Nanobody design against a DUF167 family protein from Lichenihabitans

Target sequence: MVLKADRQIFAPAFSSDGDGVRLSVRVTPRAGRTGIDGLVVDADGRASVQVRLVAAPVEGAANASLIAALAAALNLRKRDITIRSGATSRQKILHLAGDAPAIVERLELLLNPTGP

Starting nanobody, numbered sequentially like the target: QVQLQESGGGLVQPGGSLRLSCIASGRTSDLSTMGWFRQVPGKERTFVSGIQGSHKIAYYVNSVKGRFTISRDRAKNTVYLQMNSLKPEDTAVYYCAARDTETNSDYWGQGTQVTVSS

All structures and outcomes here are computed, and none has been measured in an experiment.

1. G50I, A98T and R99V together are likely a large setback. In the starting binder, Gly50 in CDR2 and Ala98 in CDR3 only graze the target's Phe10, while CDR3's Arg99 rests against it and Gln8. The variant has no reliable pose. Three branched side chains may crowd Phe10, but their effects cannot be separated, and we keep the starting design.

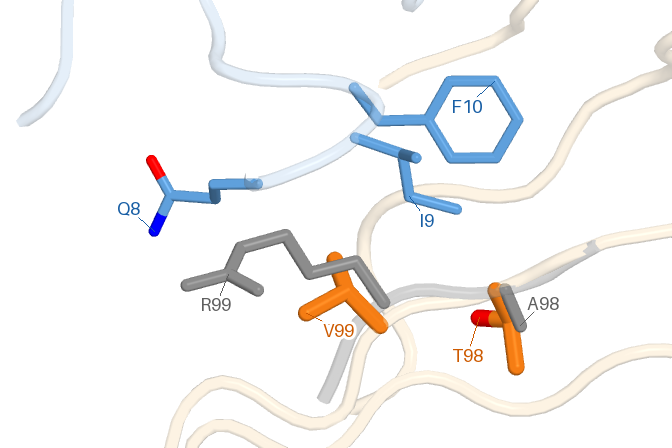
R99V and A98T laid onto the earlier pose, with old side chains gray, new ones orange and target residues Gln8, Ile9 and Phe10 blue. Only one of the repeated predictions is pictured each time, with dashes for its possible hydrogen bonds; the description keeps to bonds found in a majority of the models.

2. Predicted binding strength for the T33I, G53T, S105R variant is higher than for the starting design. In CDR1, Thr33 touches the target's Phe10, and isoleucine extends that contact to Ala11 and Pro12, a plausible match of nonpolar surfaces. The binder's Gln52 also gains a hydrogen bond to the backbone of target Phe14. Positions 53 in CDR2 and 105 in CDR3 make no lasting contact before or after. All three mutations carry forward.

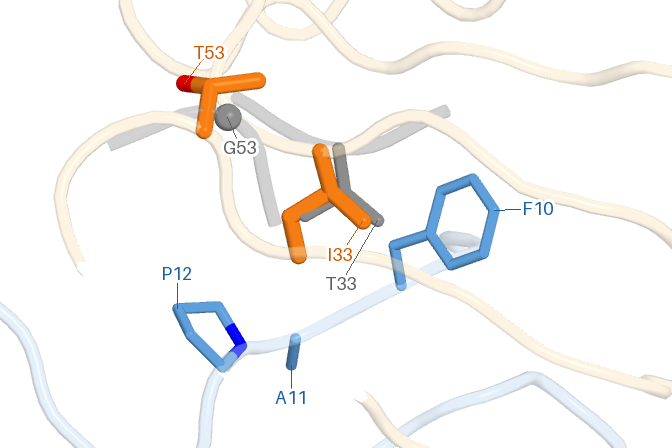
T33I and G53T, with target Phe10, Ala11 and Pro12.

3. G35N with Q52R is predicted to make the nanobody bind much worse. Gly35 in CDR1 skims the target's Phe10, and Gln52 in CDR2 lies against Pro12 while bonding to the Phe14 backbone. Both replacements are bulkier and may not fit, though without a dependable pose we cannot tell. Neither is kept.

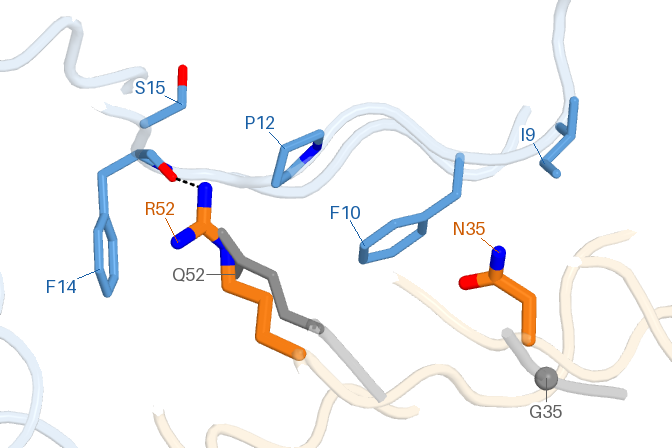
Q52R and G35N, with target Phe10, Pro12 and Phe14.

4. With G35N and D106G, the binder is expected to bind less tightly. Asn35 now packs against the target's Phe10, but the binder's Phe37 and Ala97 lose that ring, as though displaced. In CDR3, removing the Asp106 side chain gives up most of its contact with target Ile9, and Gln52 loses its hydrogen bond. New contacts from binder Tyr59 and Lys65 apparently do not compensate, so we drop the pair.

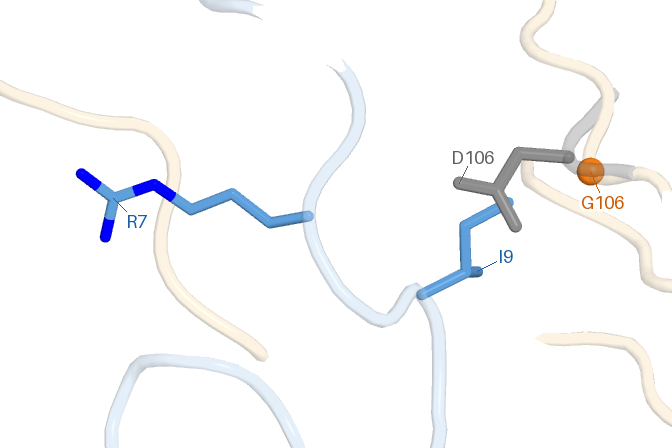
D106G, with target Arg7 and Ile9.

5. M34F, Q52R and D106H are likely a setback. Position 34 in CDR1 hardly reaches the target either way, and His106 adds target Gln8 to its Ile9 contact. Arg52 stays on Pro12 but lacks glutamine's bond to the Phe14 backbone. The pose moves, and the binder's His55 leaves target Val104. The lost bond may matter, and the best design so far stands.

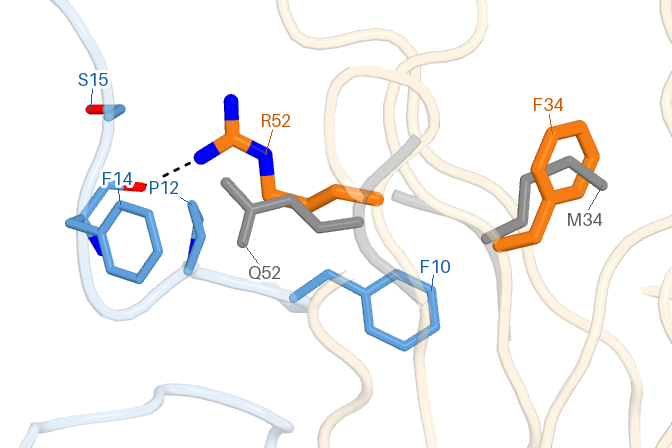
Q52R and M34F, with target Phe10, Pro12 and Phe14.

6. Computed binding strength for the Y59D, R99N variant is far lower than for the best design so far. Tyr59 in CDR2 covers the target's Leu39, Val41 and Ala47 and hydrogen-bonds to the Ala13 backbone, while Arg99 bonds to Gln8. No credible pose remains. A short, charged aspartate seems a poor substitute on that nonpolar patch, although Asn99 may contribute. Both are discarded.

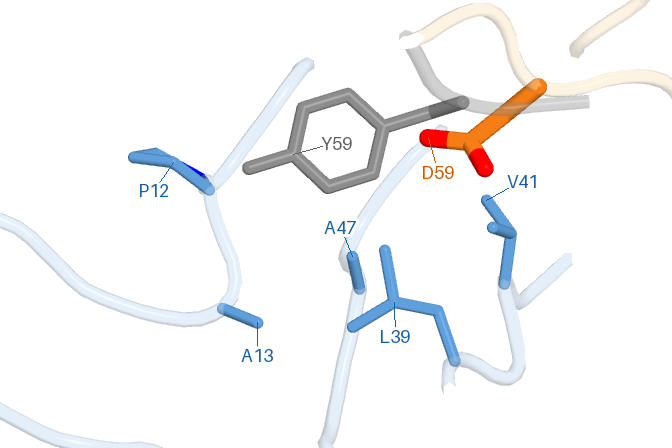
Y59D, with target Ala13, Leu39, Val41 and Ala47.

7. R99H with D106N, both in CDR3, is predicted to make the nanobody bind better. His99 gives up arginine's hydrogen bond to the target's Gln8 but still packs against Gln8 and Phe10. Asn106 keeps the Ile9 contact and adds hydrogen bonds to the backbone of Arg7 and Ile9. An amide can donate hydrogen bonds where aspartate only accepts, which may explain the gain. We carry both forward.

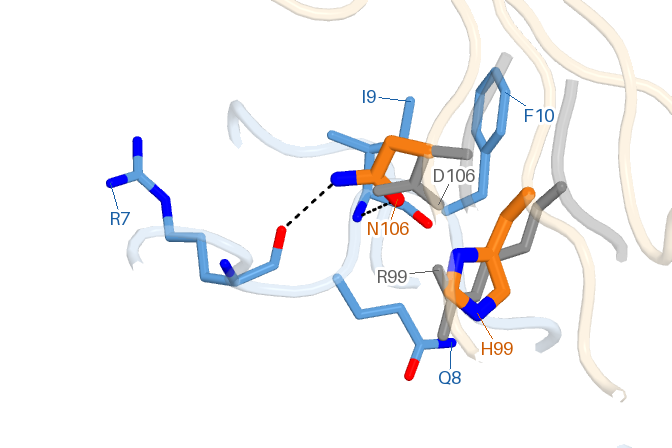
R99H and D106N, with target Arg7, Gln8, Ile9 and Phe10.

8. With I33A and I51F, the binder is expected to bind more tightly. The pose shifts, and Ala33 sits on the target's Ile9, where isoleucine covered Phe10 through Pro12. In CDR2, position 51 goes from no steady contact to a ring against target Pro116, a favorable type of pairing. Binder Lys56 gains a backbone bond to Thr114, Gln52 reaches Phe10 and His55 reaches Glu108, while framework Phe37 lets go of Phe10 and Asp44. The benefit may come from this whole rearrangement, and the variant becomes the best design so far.

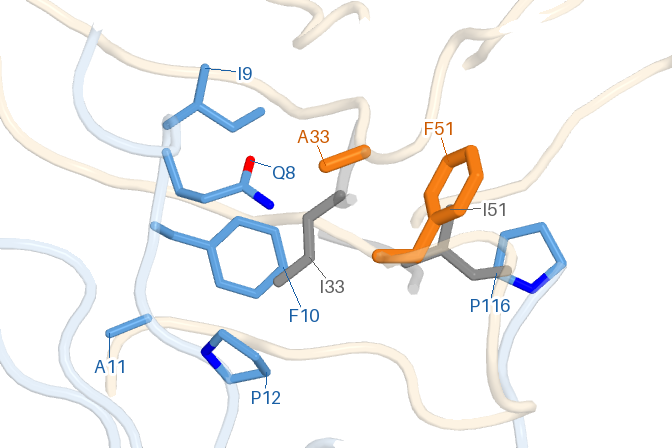
I33A and I51F, with target Ile9, Phe10, Pro12 and Pro116.

9. Q52L with N104G is likely a large setback. Leu52 keeps the target's Pro12 but loses Phe10. In CDR3, Asn104 packs against target Ala5 and bonds backbone to backbone with Asp6, whereas glycine only brushes them. The binder's Lys56 loses Thr114 and its Phe37 returns to Phe10 and Asp44, suggesting a slide toward the earlier arrangement. We keep neither mutation.

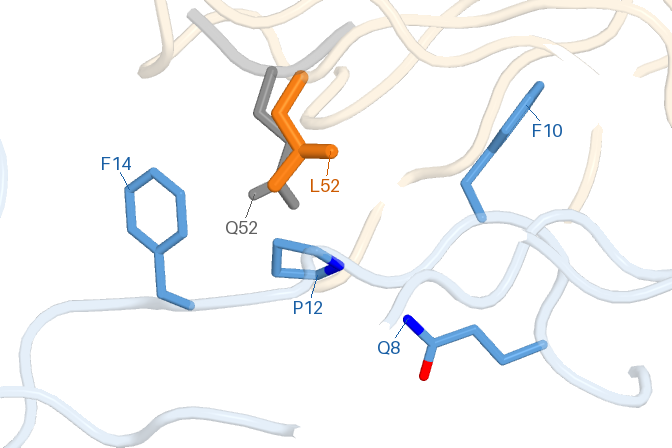
Q52L, with target Gln8, Phe10, Pro12 and Phe14.

10. Predicted binding strength for the Q52L, K56P, I57V variant, all in CDR2, is far below the best design so far. This time Leu52 retains both target contacts. Lys56, however, has backbone bonds to the target's Glu108, Thr114 and Gly115, and proline, which lacks a backbone NH, makes none. The shorter Val57 holds Glu108 but loses Phe14 and Pro113. This stretch probably loses its grip on the target's tail, and the set is dropped.

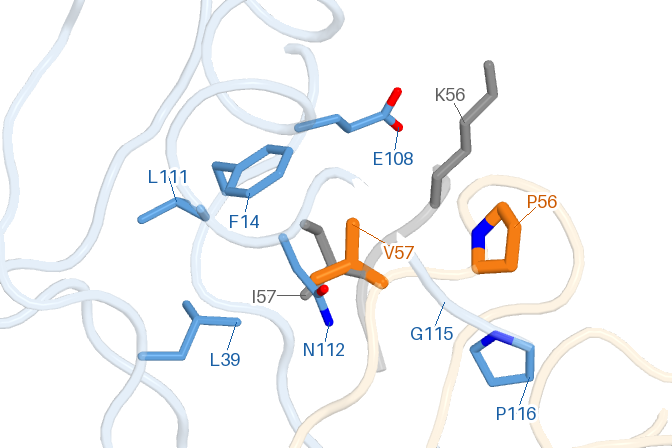
I57V and K56P, with target Phe14, Glu108, Gly115 and Pro116.

11. I57V with N104G is predicted to make the nanobody bind worse. Val57 keeps the target's Phe14 and Glu108 but again misses Pro113, and binder Lys56 loses its bond to Thr114. Gly104 gives up target Ala5 while preserving the backbone bond to Asp6. Isoleucine's extra carbon may help hold the tail in place, so we stay with the best design so far.

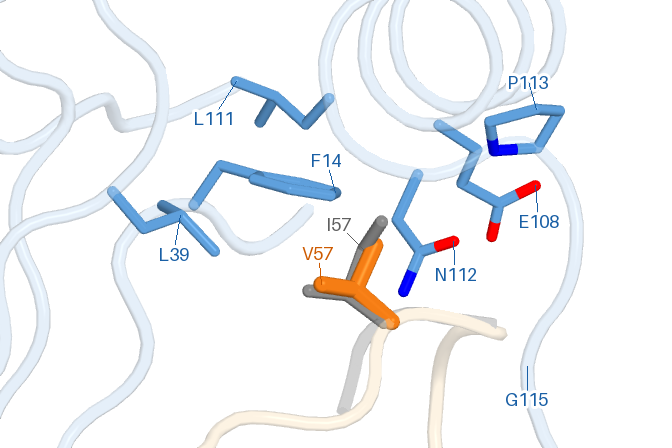
I57V, with target Phe14, Glu108 and Pro113.

12. With H55S and N104G, the binder is expected to bind less tightly. His55 in CDR2 packs against the target's Phe14 and Glu108 and hydrogen-bonds to the Phe14 backbone. Serine seems too short for this and only grazes Glu108. Its neighbor Lys56 loses bonds to Glu108 and Thr114, and Gly104 scarcely meets target Asp6. Neither mutation goes forward.

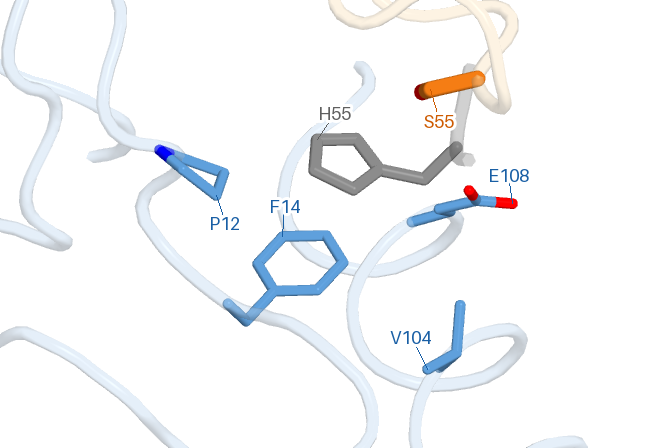
H55S, with target Phe14, Val104 and Glu108.

13. T101E with N104G is likely a wash. Position 101 in CDR3 has no stable target contact with either side chain. Gly104 loses the target's Ala5 but keeps the bond to Asp6, which needs only backbone atoms. Unless Glu101 masks a cost, the earlier losses with N104G probably owe more to the accompanying mutations. The best design so far is unchanged.

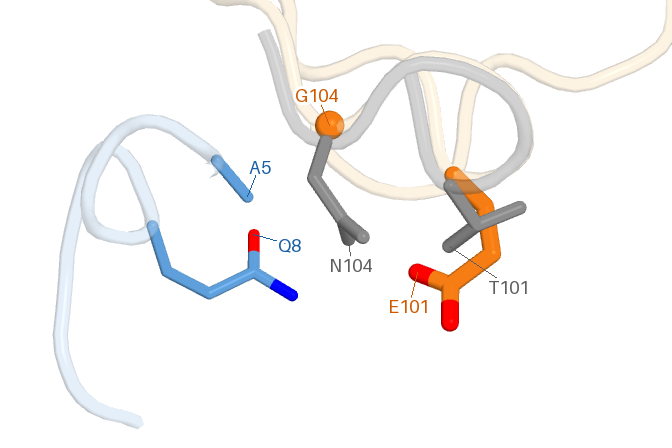
N104G and T101E, with target Ala5 and Gln8.

14. Computed binding strength for the F51Y, A97I variant is much lower than for the best design so far. Tyr51 loses phenylalanine's contact with the target's Pro116. At the base of CDR3, Ala97 touches target Ile9, whereas isoleucine meets Phe10. The pose changes, and binder Ala33 also leaves Ile9. Either the added hydroxyl or the added bulk could be responsible, and we keep neither.

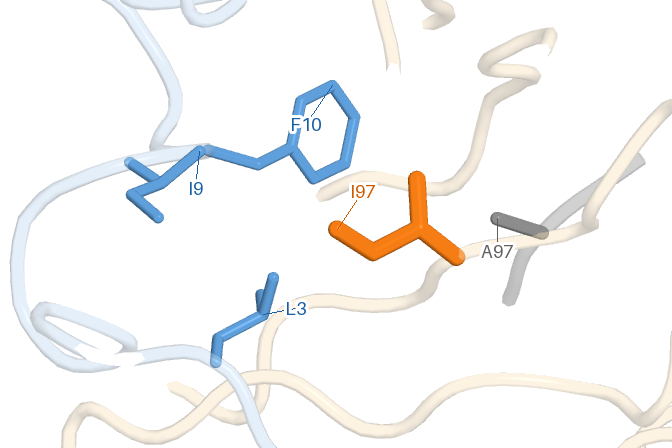
A97I, with target Leu3, Ile9 and Phe10.

15. H55L with N106L is predicted to make the nanobody bind far worse. Leu55 still touches the target's Phe14, but loses Glu108 and the hydrogen bond. Leu106 packs against Ile9 and Phe10 without asparagine's bonds to Asp6 and Arg7. Nonpolar contact apparently cannot replace polar bonding at one or both sites, so the pair is set aside.

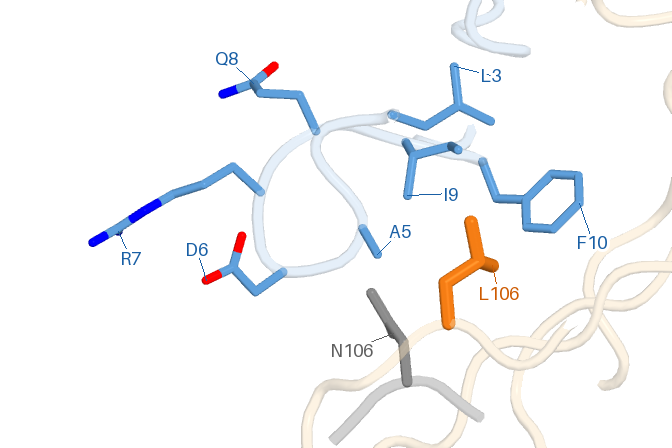
N106L, with target Asp6, Arg7, Ile9 and Phe10.

16. With N104Y and N106F, the binder is expected to bind less tightly. Tyr104 has no lasting contact, and Phe106 only brushes the target's Leu3 and Ile9. The hydrogen bonds from both positions to Asp6, and from 106 to Arg7, disappear as the pose shifts. Two large rings may keep CDR3 from lying along this target loop. Both asparagines stay.

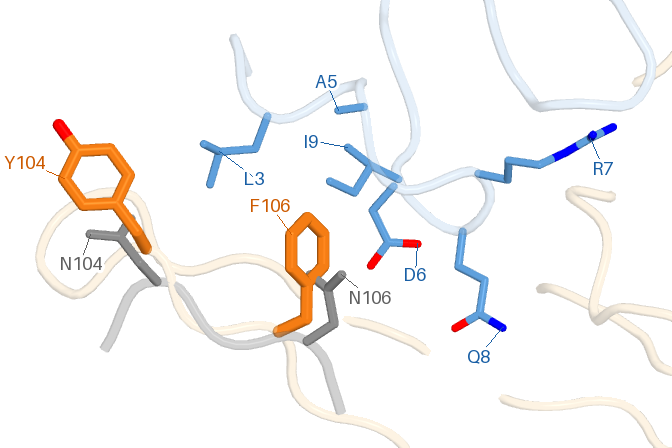
N106F and N104Y, with target Leu3, Asp6, Arg7 and Ile9.

17. K56P with N106D is likely a large setback. Pro56 keeps a backbone bond to the target's Gly115 but loses Glu108 and Thr114. Asp106 still touches Ile9, yet no longer bonds to Asp6 or Arg7, and its charge may be unwelcome beside Asp6. Two separate parts of the interface appear to weaken together, and we drop both mutations.

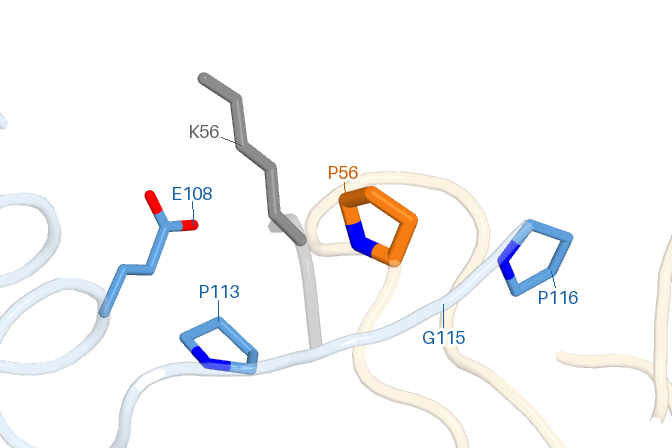
K56P, with target Glu108, Pro113, Gly115 and Pro116.

18. Predicted binding strength for the F51I, Y59D variant is far lower than for the best design so far. The binder gives up the Phe51 ring on target Pro116 and the Tyr59 ring, which by now also covers Phe10 and Pro12. As in the other Y59D candidate, no trustworthy pose emerges. Earlier designs dock with Ile51, so aspartate is the likelier cause. Neither is kept.

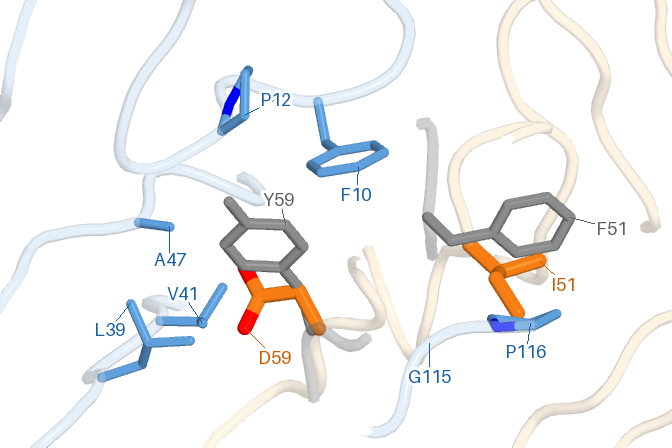
Y59D and F51I laid onto the earlier pose, with target Phe10, Leu39, Val41 and Pro116.

19. A58I with Y59F is predicted to make the nanobody bind much worse. Ala58 in CDR2 skims the target's Leu39 and tail, while isoleucine finds no steady contact. Phe59 retains Leu39, Val41 and Ala47 but loses Phe10, Pro12 and Ala13, including the hydrogen bond. The pose moves, and binder Phe51 leaves Pro116. Tyrosine's hydroxyl may be an anchor, though the bulk of Ile58 could also matter. We keep neither.

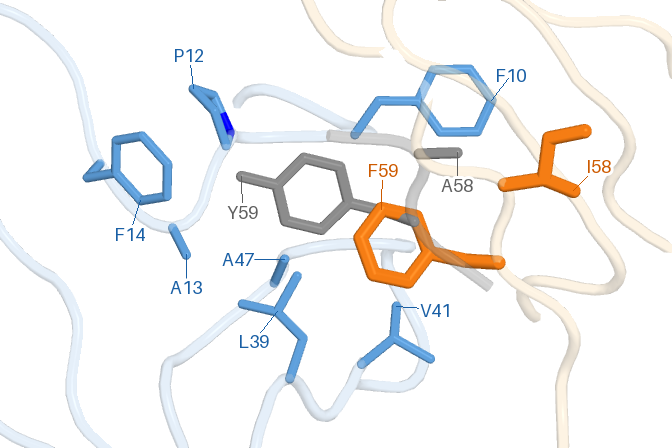
Y59F and A58I, with target Phe10, Ala13, Leu39, Val41 and Ala47.

The best design overall is candidate 8, which carries T33A, I51F, G53T, R99H, S105R and D106N. It has a confidently modelled interface and is predicted to bind far better than the starting nanobody.

Final sequence: QVQLQESGGGLVQPGGSLRLSCIASGRTSDLSAMGWFRQVPGKERTFVSGFQTSHKIAYYVNSVKGRFTISRDRAKNTVYLQMNSLKPEDTAVYYCAAHDTETNRNYWGQGTQVTVSS

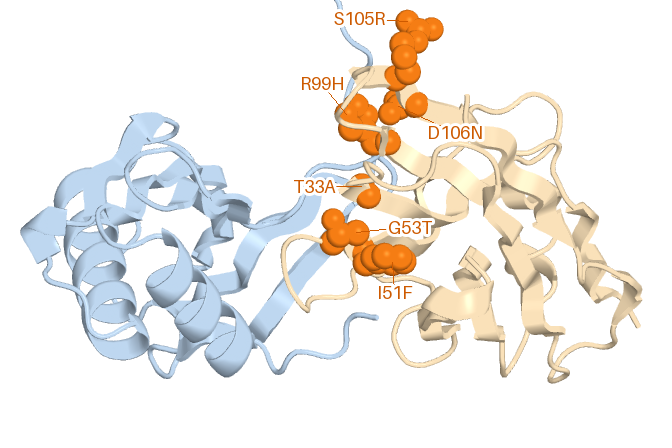
The final complex, with the target pale blue, the binder pale orange and side chains that differ from the start as orange spheres.

So what does this target want? Around its Ile9, Phe10 and the nonpolar patch of Leu39, Val41 and Ala47, the predictions favor aromatic cover from the binder's Phe37, Phe47 and Tyr59, with the tyrosine also bonding to the Ala13 backbone. They favor small neighbors at binder positions 33, 35 and 97.

Across the target's Pro12, Phe14, Glu108 and tail, they favor a CDR2 with phenylalanine at 51, polar glutamine and histidine at 52 and 55, a backbone free to hydrogen-bond at 56, and isoleucine at 57. Along the target's Ala5 to Ile9, they favor a polar CDR3, with His99 on Gln8, Asn106 bonding to the backbone and Arg105 forming a salt bridge with Asp6. Binder position 104 appears to tolerate glycine.

Most mutations come in groups, so individual verdicts remain inferences. With that limit, the predictions argue against aspartate or phenylalanine at 59, proline at 56, arginine or leucine at 52, extra bulk near the target's Ile9 and Phe10, and nonpolar replacements for the hydrogen-bonding side chains at 55 and 106.